# Predicted effects of single substitutions in a nanobody against a Williamsia DUF3237 domain protein

## Target, starting design and site

The target was a DUF3237 domain-containing protein from the bacterium Williamsia; the sequence used may be one domain of a longer protein. DUF denotes a domain of unknown function.

Target sequence: MQPTPPPLRFVTRLTVHVGEPIDLGVFPTGRRRVVPIVGGTAEGPGLSGTVRAAGADSQTLRAPDVMDLDAHYLLDTDDGAVVEVRNRGVRVAAPDDTAALLRGVPVPPDRIYFRTTPLLSSDHPDWAWLSRRVFVASALRHPDVVEVDVHEVG

The binder was a 122-residue nanobody, a single antibody domain that contacts its target mainly through three loops, CDR1 to CDR3. Numbering is sequential along each chain, not an antibody scheme.

Starting binder sequence: QVQLQESGGGLVQAGGSLRLSCAASGTLSRILMMGWYRQAPGKERELVAGIPASGRIKYADSVKGRFTISRDNAKNTVYLQMNSLKPEDTAVYYCAVRERDPSDPSRIETYWGQGTQVTVSS

Modelled complex:
Amino acid sequence: MQPTPPPLRFVTRLTVHVGEPIDLGVFPTGRRRVVPIVGGTAEGPGLSGTVRAAGADSQTLRAPDVMDLDAHYLLDTDDGAVVEVRNRGVRVAAPDDTAALLRGVPVPPDRIYFRTTPLLSSDHPDWAWLSRRVFVASALRHPDVVEVDVHEVG
Amino acid sequence: QVQLQESGGGLVQAGGSLRLSCAASGTLSRILMMGWYRQAPGKERELVAGIPASGRIKYADSVKGRFTISRDNAKNTVYLQMNSLKPEDTAVYYCAVRERDPSDPSRIETYWGQGTQVTVSS
């Protein structure tokens, strides 16, 4: 028996409301900024609730065309649990498109590769399954919202 | 199987009010939310108001301050009081119950009512 391609199952759409970026400047590793998370929602067949107005996305522009993303925040589920989210990934676009995104100028989604591997966890028994699965996501950045479609790798 | 029975839709003039009700029956195990969604022609179904098990009532921004959701737990009935109605509130309104599958904690089922038309004339 050999490994087979795993299926994907849609779990939830995160609609993450973000605040004004805080520019940290240029480091040997790249230009860094922190984007506050100010709220949002989770809606989907596997996870629903709200994004707590706490947390941030720590971003590193490590090349003119590559942004590393590292978001850390909490979800309050509809049944009263807390789910921790650590969502790392990359956003890749041509340098001019990347510069436009940094200024809050819309770029067509088909010109952007925005993919993440969120880690989800909770000590609540009904949500303990989250830390026993692998998740991948596709995302879209809008001026004040990031949409993240989370899929379970089955 | 959850069964949902809706009532209260209709035609109303702008500025008017309607009250929707939805009675839930059948096997109910672990409810995560009871609420109302709506779908206007050519648009996706959207949450209008919901009562999650946590008690943190949800409203769409477009209806906040005008609509009120409530629940009668003895009757497993959820109500939507819609005041100050606007033409843009015109849609089919669906009652929904979201429930965790008792045999698979990774699954949440959504049960829908048949929908009731709300039409707000100018």

The site on the target combined acidic residues (Glu43, Asp78, Asp79, Asp126) with a loop running from Gly44 to Ser48 and two tryptophans, Trp127 and Trp129. Arg9 and Phe10 lay on a neighbouring strand. In the starting model, binder Arg30 (CDR1), Arg56 and Lys58 (CDR2) and Arg100 (CDR3) formed salt bridges with target acids, while binder Ile108 (CDR3) rested on target Gly46.

All structures and outcomes here are computed by a structure prediction model; none has been tested by experiment. Each mutant was compared with the incumbent, the best design up to that point.

## Mutant 1: valine in place of Pro52

This CDR2 substitution is expected to help, and it was carried forward. Proline and valine both packed against target Asp78. Around them, binder Leu32 gained packing on Asp79, and Arg56 gained packing on Thr50 and a salt bridge with Asp78. Proline's rigid ring may have restrained the loop more than valine did.

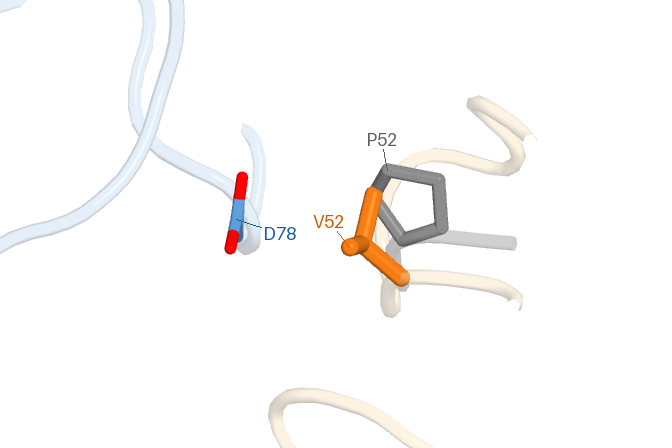
Valine (orange) in place of Pro52 (gray) on the binder, with target Asp78 in blue. Dashes in these pictures mark polar contacts in a single prediction; a bond that most other predictions lack is treated as absent in the text.

## Mutant 2: glycine in place of Ala53

Predicted affinity decreases sharply with this CDR2 substitution, so the incumbent stayed. Ala53 had paired backbone to backbone with target Asp78 and packed on Asp79; glycine kept only marginal contact with either. Arg56 also lost its packing on Thr50. Glycine's missing methyl group and greater flexibility are a likely reason.

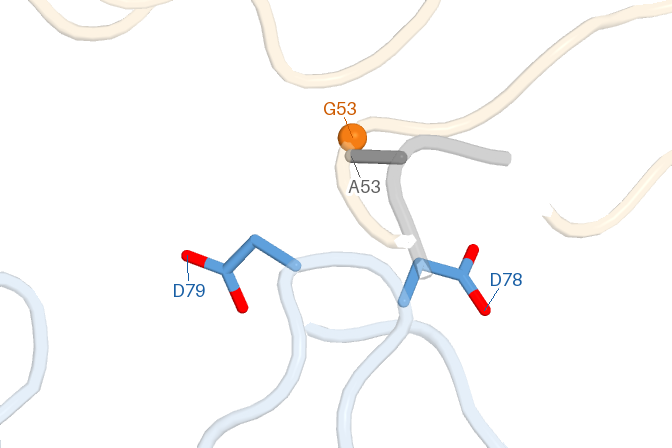
Glycine in place of Ala53, with target Asp78 and Asp79.

## Mutant 3: tyrosine in place of Ser54

The substitution is predicted to diminish binding severely, and it was dropped. In the incumbent, Ser54 in CDR2 made two kinds of hydrogen bond to target Asp78: one between backbones, the other from its side chain to the Asp78 backbone. With tyrosine, the model could not place the binder reliably. The far larger side chain probably did not fit where serine had sat.

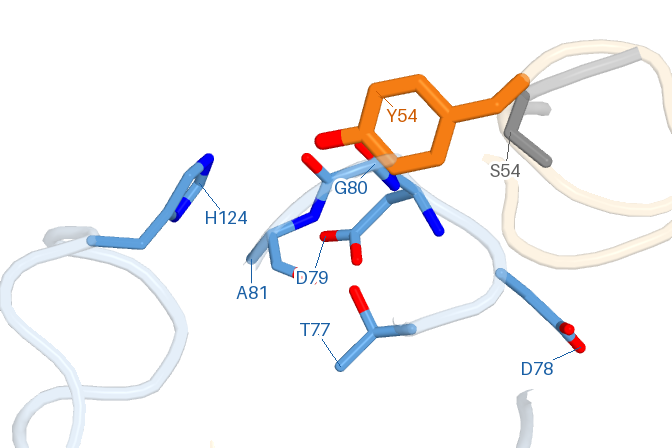
Tyrosine in place of Ser54, laid onto the earlier design's pose, with target Thr77, Asp78, Asp79, Gly80, Ala81 and His124.

## Mutant 4: lysine in place of Leu32

This CDR1 substitution is expected to hurt badly, and the incumbent was retained. Leu32 had packed on target Asp79. The lysine mutant gave no dependable placement, even though a positive charge near acidic residues might have seemed favourable. One inference is that apolar packing mattered more here than added charge.

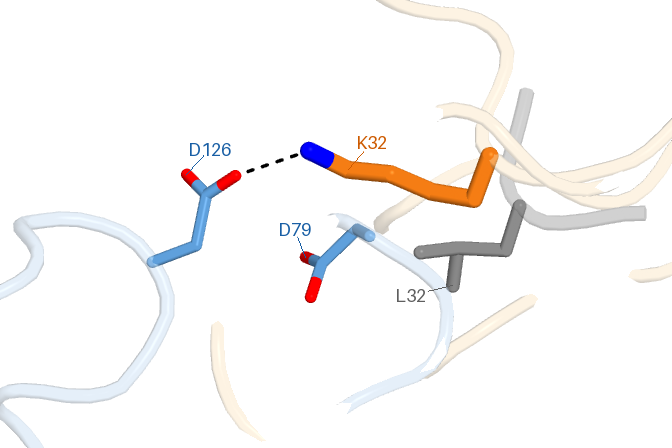
Lysine in place of Leu32, with target Asp79 and Asp126.

## Mutant 5: arginine in place of Glu99

Predicted affinity increases with this CDR3 substitution, which joined valine 52 in the incumbent. Neither glutamate nor arginine held a steady contact with the target, so no direct contact explains the gain. Replacing a negative charge with a positive one may have suited the acidic site at longer range.

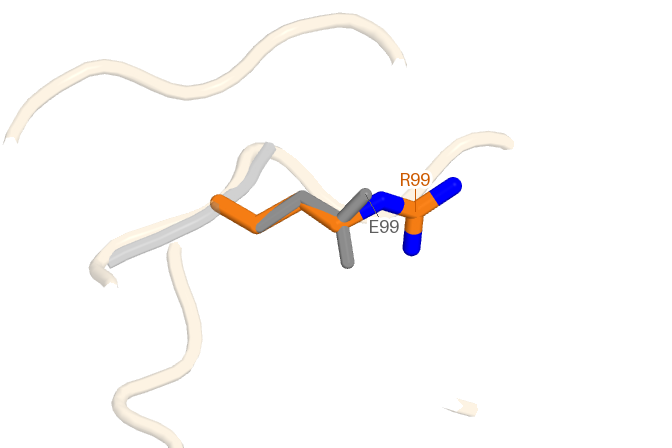
Arginine in place of Glu99; no target residue is close enough to be drawn.

## Mutant 6: arginine in place of Lys58

Binding is predicted to weaken, and lysine was kept. Lys58 in CDR2 had bridged two target acids, Glu43 and Asp78. Arginine carried the same positive charge but retained only the salt bridge with Glu43. Its bulkier head group may have been harder to accommodate between the two acids.

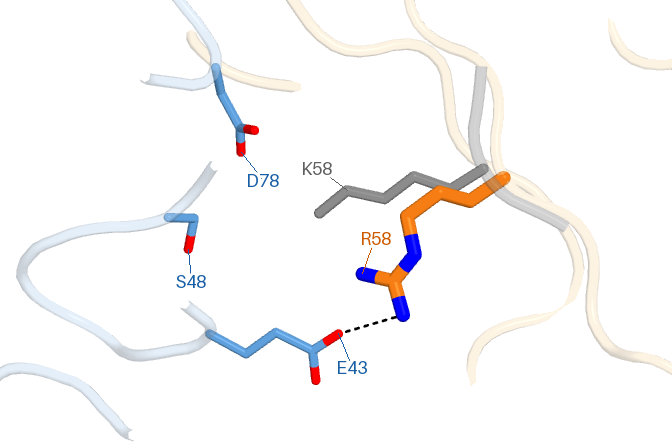
Arginine in place of Lys58, with target Glu43, Ser48 and Asp78.

## Mutant 7: phenylalanine in place of Pro105

Predicted affinity is essentially unchanged, and the incumbent stayed. The backbone of residue 105 in CDR3 kept its hydrogen bond to target Trp129, but the side chain's packing moved from Trp129 to Asp126. Elsewhere, Ile108 gained backbone pairing and packing with Pro45, while Arg98 lost a side-chain hydrogen bond to the Pro45 backbone. These gains and losses may have roughly balanced.

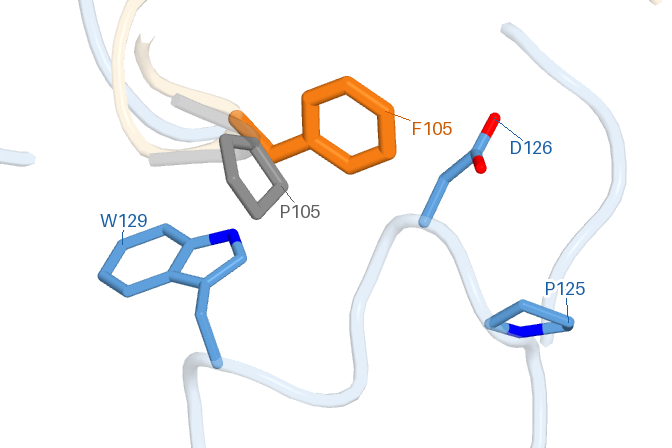
Phenylalanine in place of Pro105, with target Pro125, Asp126 and Trp129.

## Mutant 8: tyrosine in place of Arg56

The substitution is expected to hurt, and it was not adopted. Arg56 in CDR2 had packed on target Thr50 and formed a salt bridge with Asp78; tyrosine held no steady contact. New contacts appeared elsewhere, including a salt bridge between binder Asp104 and target Arg9, but they did not offset the change. Loss of the positive charge beside Asp78 is the simplest explanation.

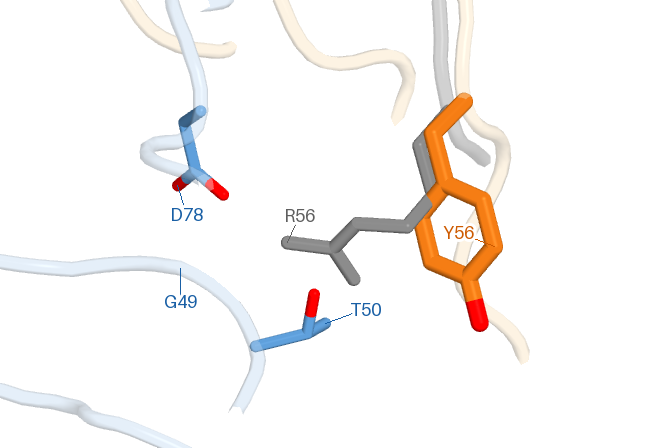
Tyrosine in place of Arg56, with target Gly49, Thr50 and Asp78.

## Mutant 9: tyrosine in place of Arg100

A large drop in affinity is predicted, and Arg100 was retained. This CDR3 residue had formed salt bridges with target Asp79 and Asp126, a side-chain hydrogen bond to the Asp126 backbone, and packing against Asp126 and Trp127. No trustworthy placement emerged for the tyrosine mutant. Tyrosine is aromatic but uncharged, so it could not replace the salt bridges.

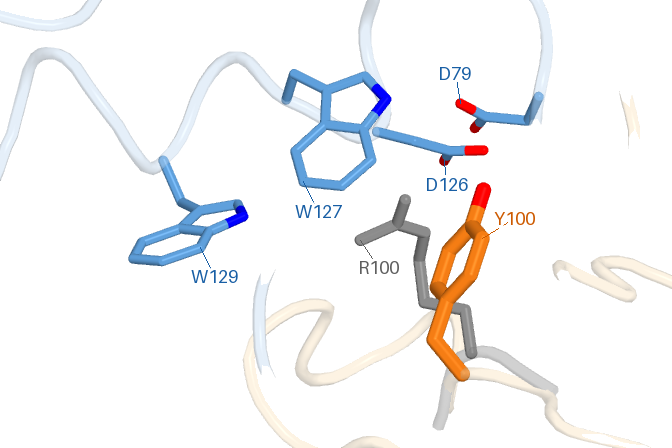
Tyrosine in place of Arg100, laid onto the earlier design's pose, with target Asp79, Asp126, Trp127 and Trp129.

## Mutant 10: tyrosine in place of Ala53

This second substitution at position 53 is also predicted to diminish binding greatly, and alanine stayed. Tyrosine preserved both the backbone pairing with target Asp78 and the packing on Asp79. The losses lay around it: the side-chain hydrogen bond from Ser54 to Asp78, that from Arg98 to Pro45, and the backbone hydrogen bond from Ser106 to Arg9. The extra bulk may have disturbed these neighbours.

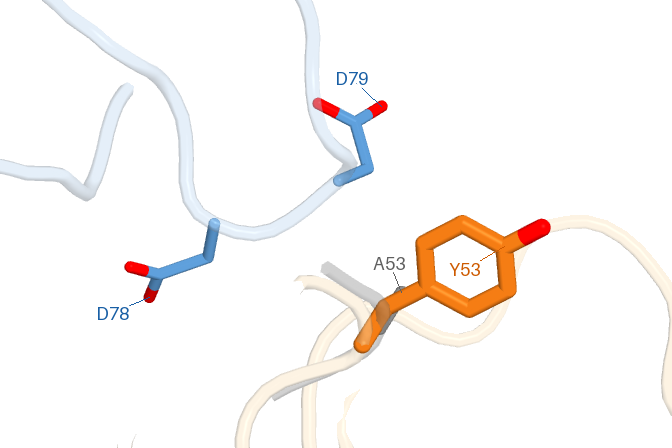
Tyrosine in place of Ala53, with target Asp78 and Asp79.

## Mutant 11: phenylalanine in place of Ile108

This CDR3 substitution is predicted to boost binding, and it entered the incumbent alongside valine 52 and arginine 99. Ile108 had packed only on target Gly46. Phenylalanine reached Pro45, Gly46, Leu47, Ser48 and Trp127, and its backbone paired with that of Pro45. Asp104 also gained a salt bridge with Arg9, although Arg100 lost its salt bridge with Asp126. The larger apolar, aromatic surface probably accounts for the broader packing.

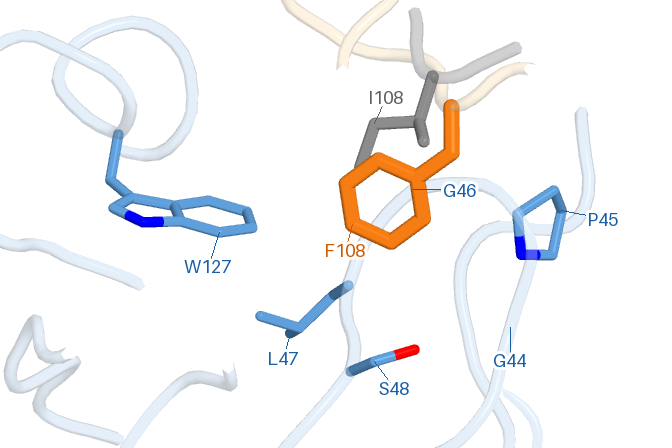
Phenylalanine in place of Ile108, with target Gly44, Pro45, Gly46, Leu47, Ser48 and Trp127.

## Mutant 12: phenylalanine in place of Leu32

Predicted affinity decreases, and Leu32 remained. Phenylalanine packed on target Asp78, Asp79 and Trp127, whereas leucine had touched only Asp79. Yet the salt bridge between Asp104 and Arg9 disappeared, as did the side-chain hydrogen bond from Arg107 to the Phe10 backbone. The larger ring may have gained local contact at the expense of CDR3.

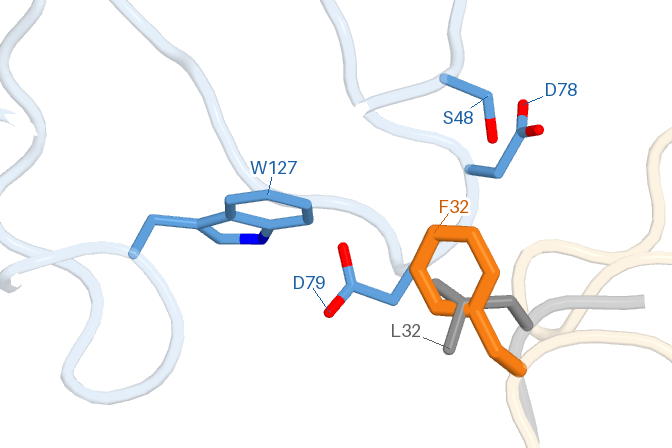
Phenylalanine in place of Leu32, with target Ser48, Asp78, Asp79 and Trp127.

## Mutant 13: valine in place of Ile31

This conservative CDR1 substitution is predicted to make little difference, and it was not carried forward. Neither side chain held a steady contact with the target, which fits the flat result.

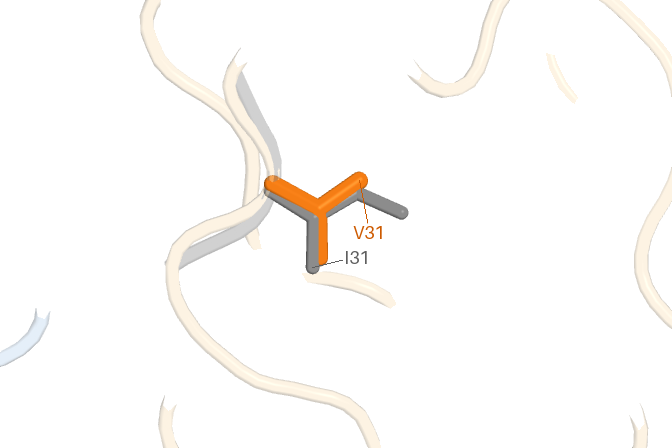
Valine in place of Ile31; no target residue is close enough to be drawn.

## Mutant 14: tyrosine in place of Leu32

Binding is expected to suffer heavily, and leucine was again kept. Tyrosine packed on target Asp78, Asp79 and Trp127 and added a side-chain hydrogen bond to the Ser48 backbone. Arg100 also regained its salt bridge with Asp126. As with phenylalanine, the contacts from Asp104 to Arg9 and from Arg107 to Phe10 were lost. Bulk may again have been the problem, but the contacts do not explain why tyrosine fared so much worse.

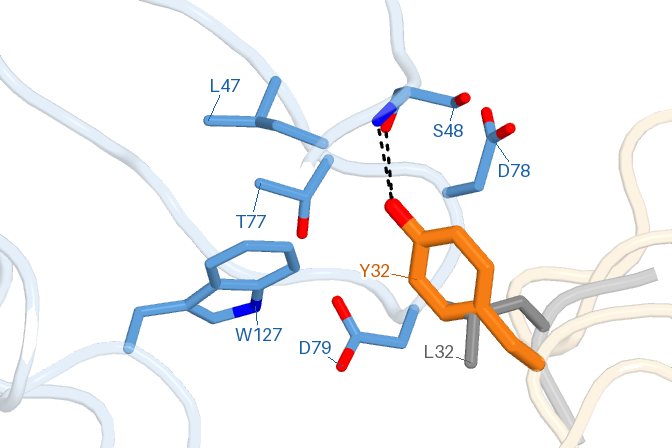
Tyrosine in place of Leu32, with target Leu47, Ser48, Thr77, Asp78, Asp79 and Trp127.

## Mutant 15: glycine in place of Pro102

Predicted affinity holds about level, and the incumbent was unchanged. Residue 102 in CDR3 had no steady target contact with either side chain, so little direct effect would be expected.

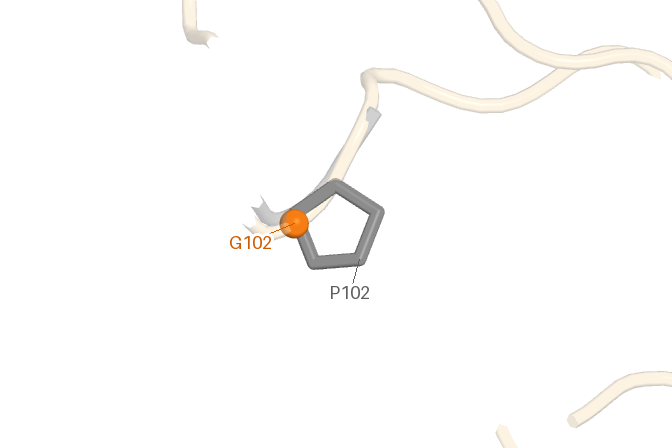
Glycine in place of Pro102; no target residue is close enough to be drawn.

## Mutant 16: tyrosine in place of Phe108

The substitution is predicted to weaken binding, and phenylalanine was retained. Tyrosine kept every contact made by Phe108 and added a side-chain hydrogen bond to the Ser48 backbone. Meanwhile, Ala53 lost its packing on Asp79, and Arg98 its side-chain hydrogen bond to the Gly44 backbone. The added polar hydroxyl may have suited this largely apolar contact poorly.

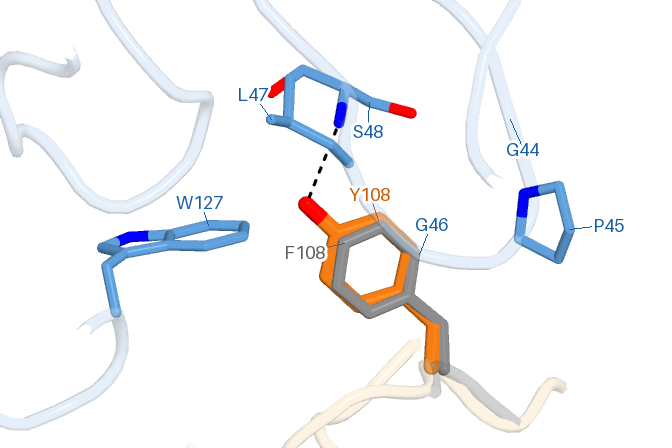
Tyrosine in place of Phe108, with target Gly44, Pro45, Gly46, Leu47, Ser48 and Trp127.

## The best design

The best design carried three substitutions: valine in place of Pro52, arginine in place of Glu99 and phenylalanine in place of Ile108. Its predicted affinity is far better than that of the starting design, and its interface was modelled with confidence.

Final binder sequence: QVQLQESGGGLVQAGGSLRLSCAASGTLSRILMMGWYRQAPGKERELVAGIVASGRIKYADSVKGRFTISRDNAKNTVYLQMNSLKPEDTAVYYCAVRRRDPSDPSRFETYWGQGTQVTVSS

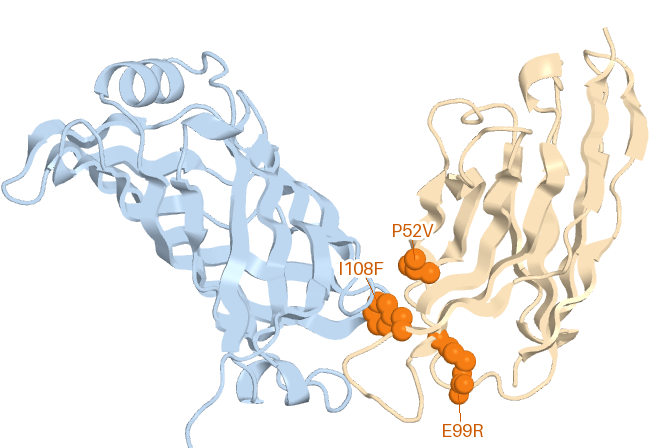
The whole final complex, with the target in pale blue, the binder in pale orange and the side chains that differ from the start as orange spheres.

## What this target wants from a binder

The predictions favor positive charge facing the target's acidic residues. Arg100 appeared especially important beside Asp79, Asp126 and Trp127, and Arg56 beside Asp78. At position 58, lysine was preferred to arginine, so charge alone was not enough. Arginine 99 helped without a direct contact, and its long-range charge effect remains an inference.

Along CDR2, the predictions favor small side chains close to Asp78 and Asp79. Alanine at 53 outperformed both glycine and tyrosine, and serine at 54 outperformed tyrosine. Valine was preferred to proline at 52.

Position 32 favored leucine, a medium-sized apolar residue; lysine, phenylalanine and tyrosine were all predicted to be worse. Position 108 favored phenylalanine against the Pro45 to Ser48 loop and Trp127, ahead of both isoleucine and tyrosine. The substitutions tried at 31, 102 and 105 changed little.

The main things to avoid are removing the positive charges at 56 and 100, placing bulk at 53 or 54, and judging a substitution by its new contacts alone. Both aromatic residues at 32 gained contacts, yet were predicted to bind less well.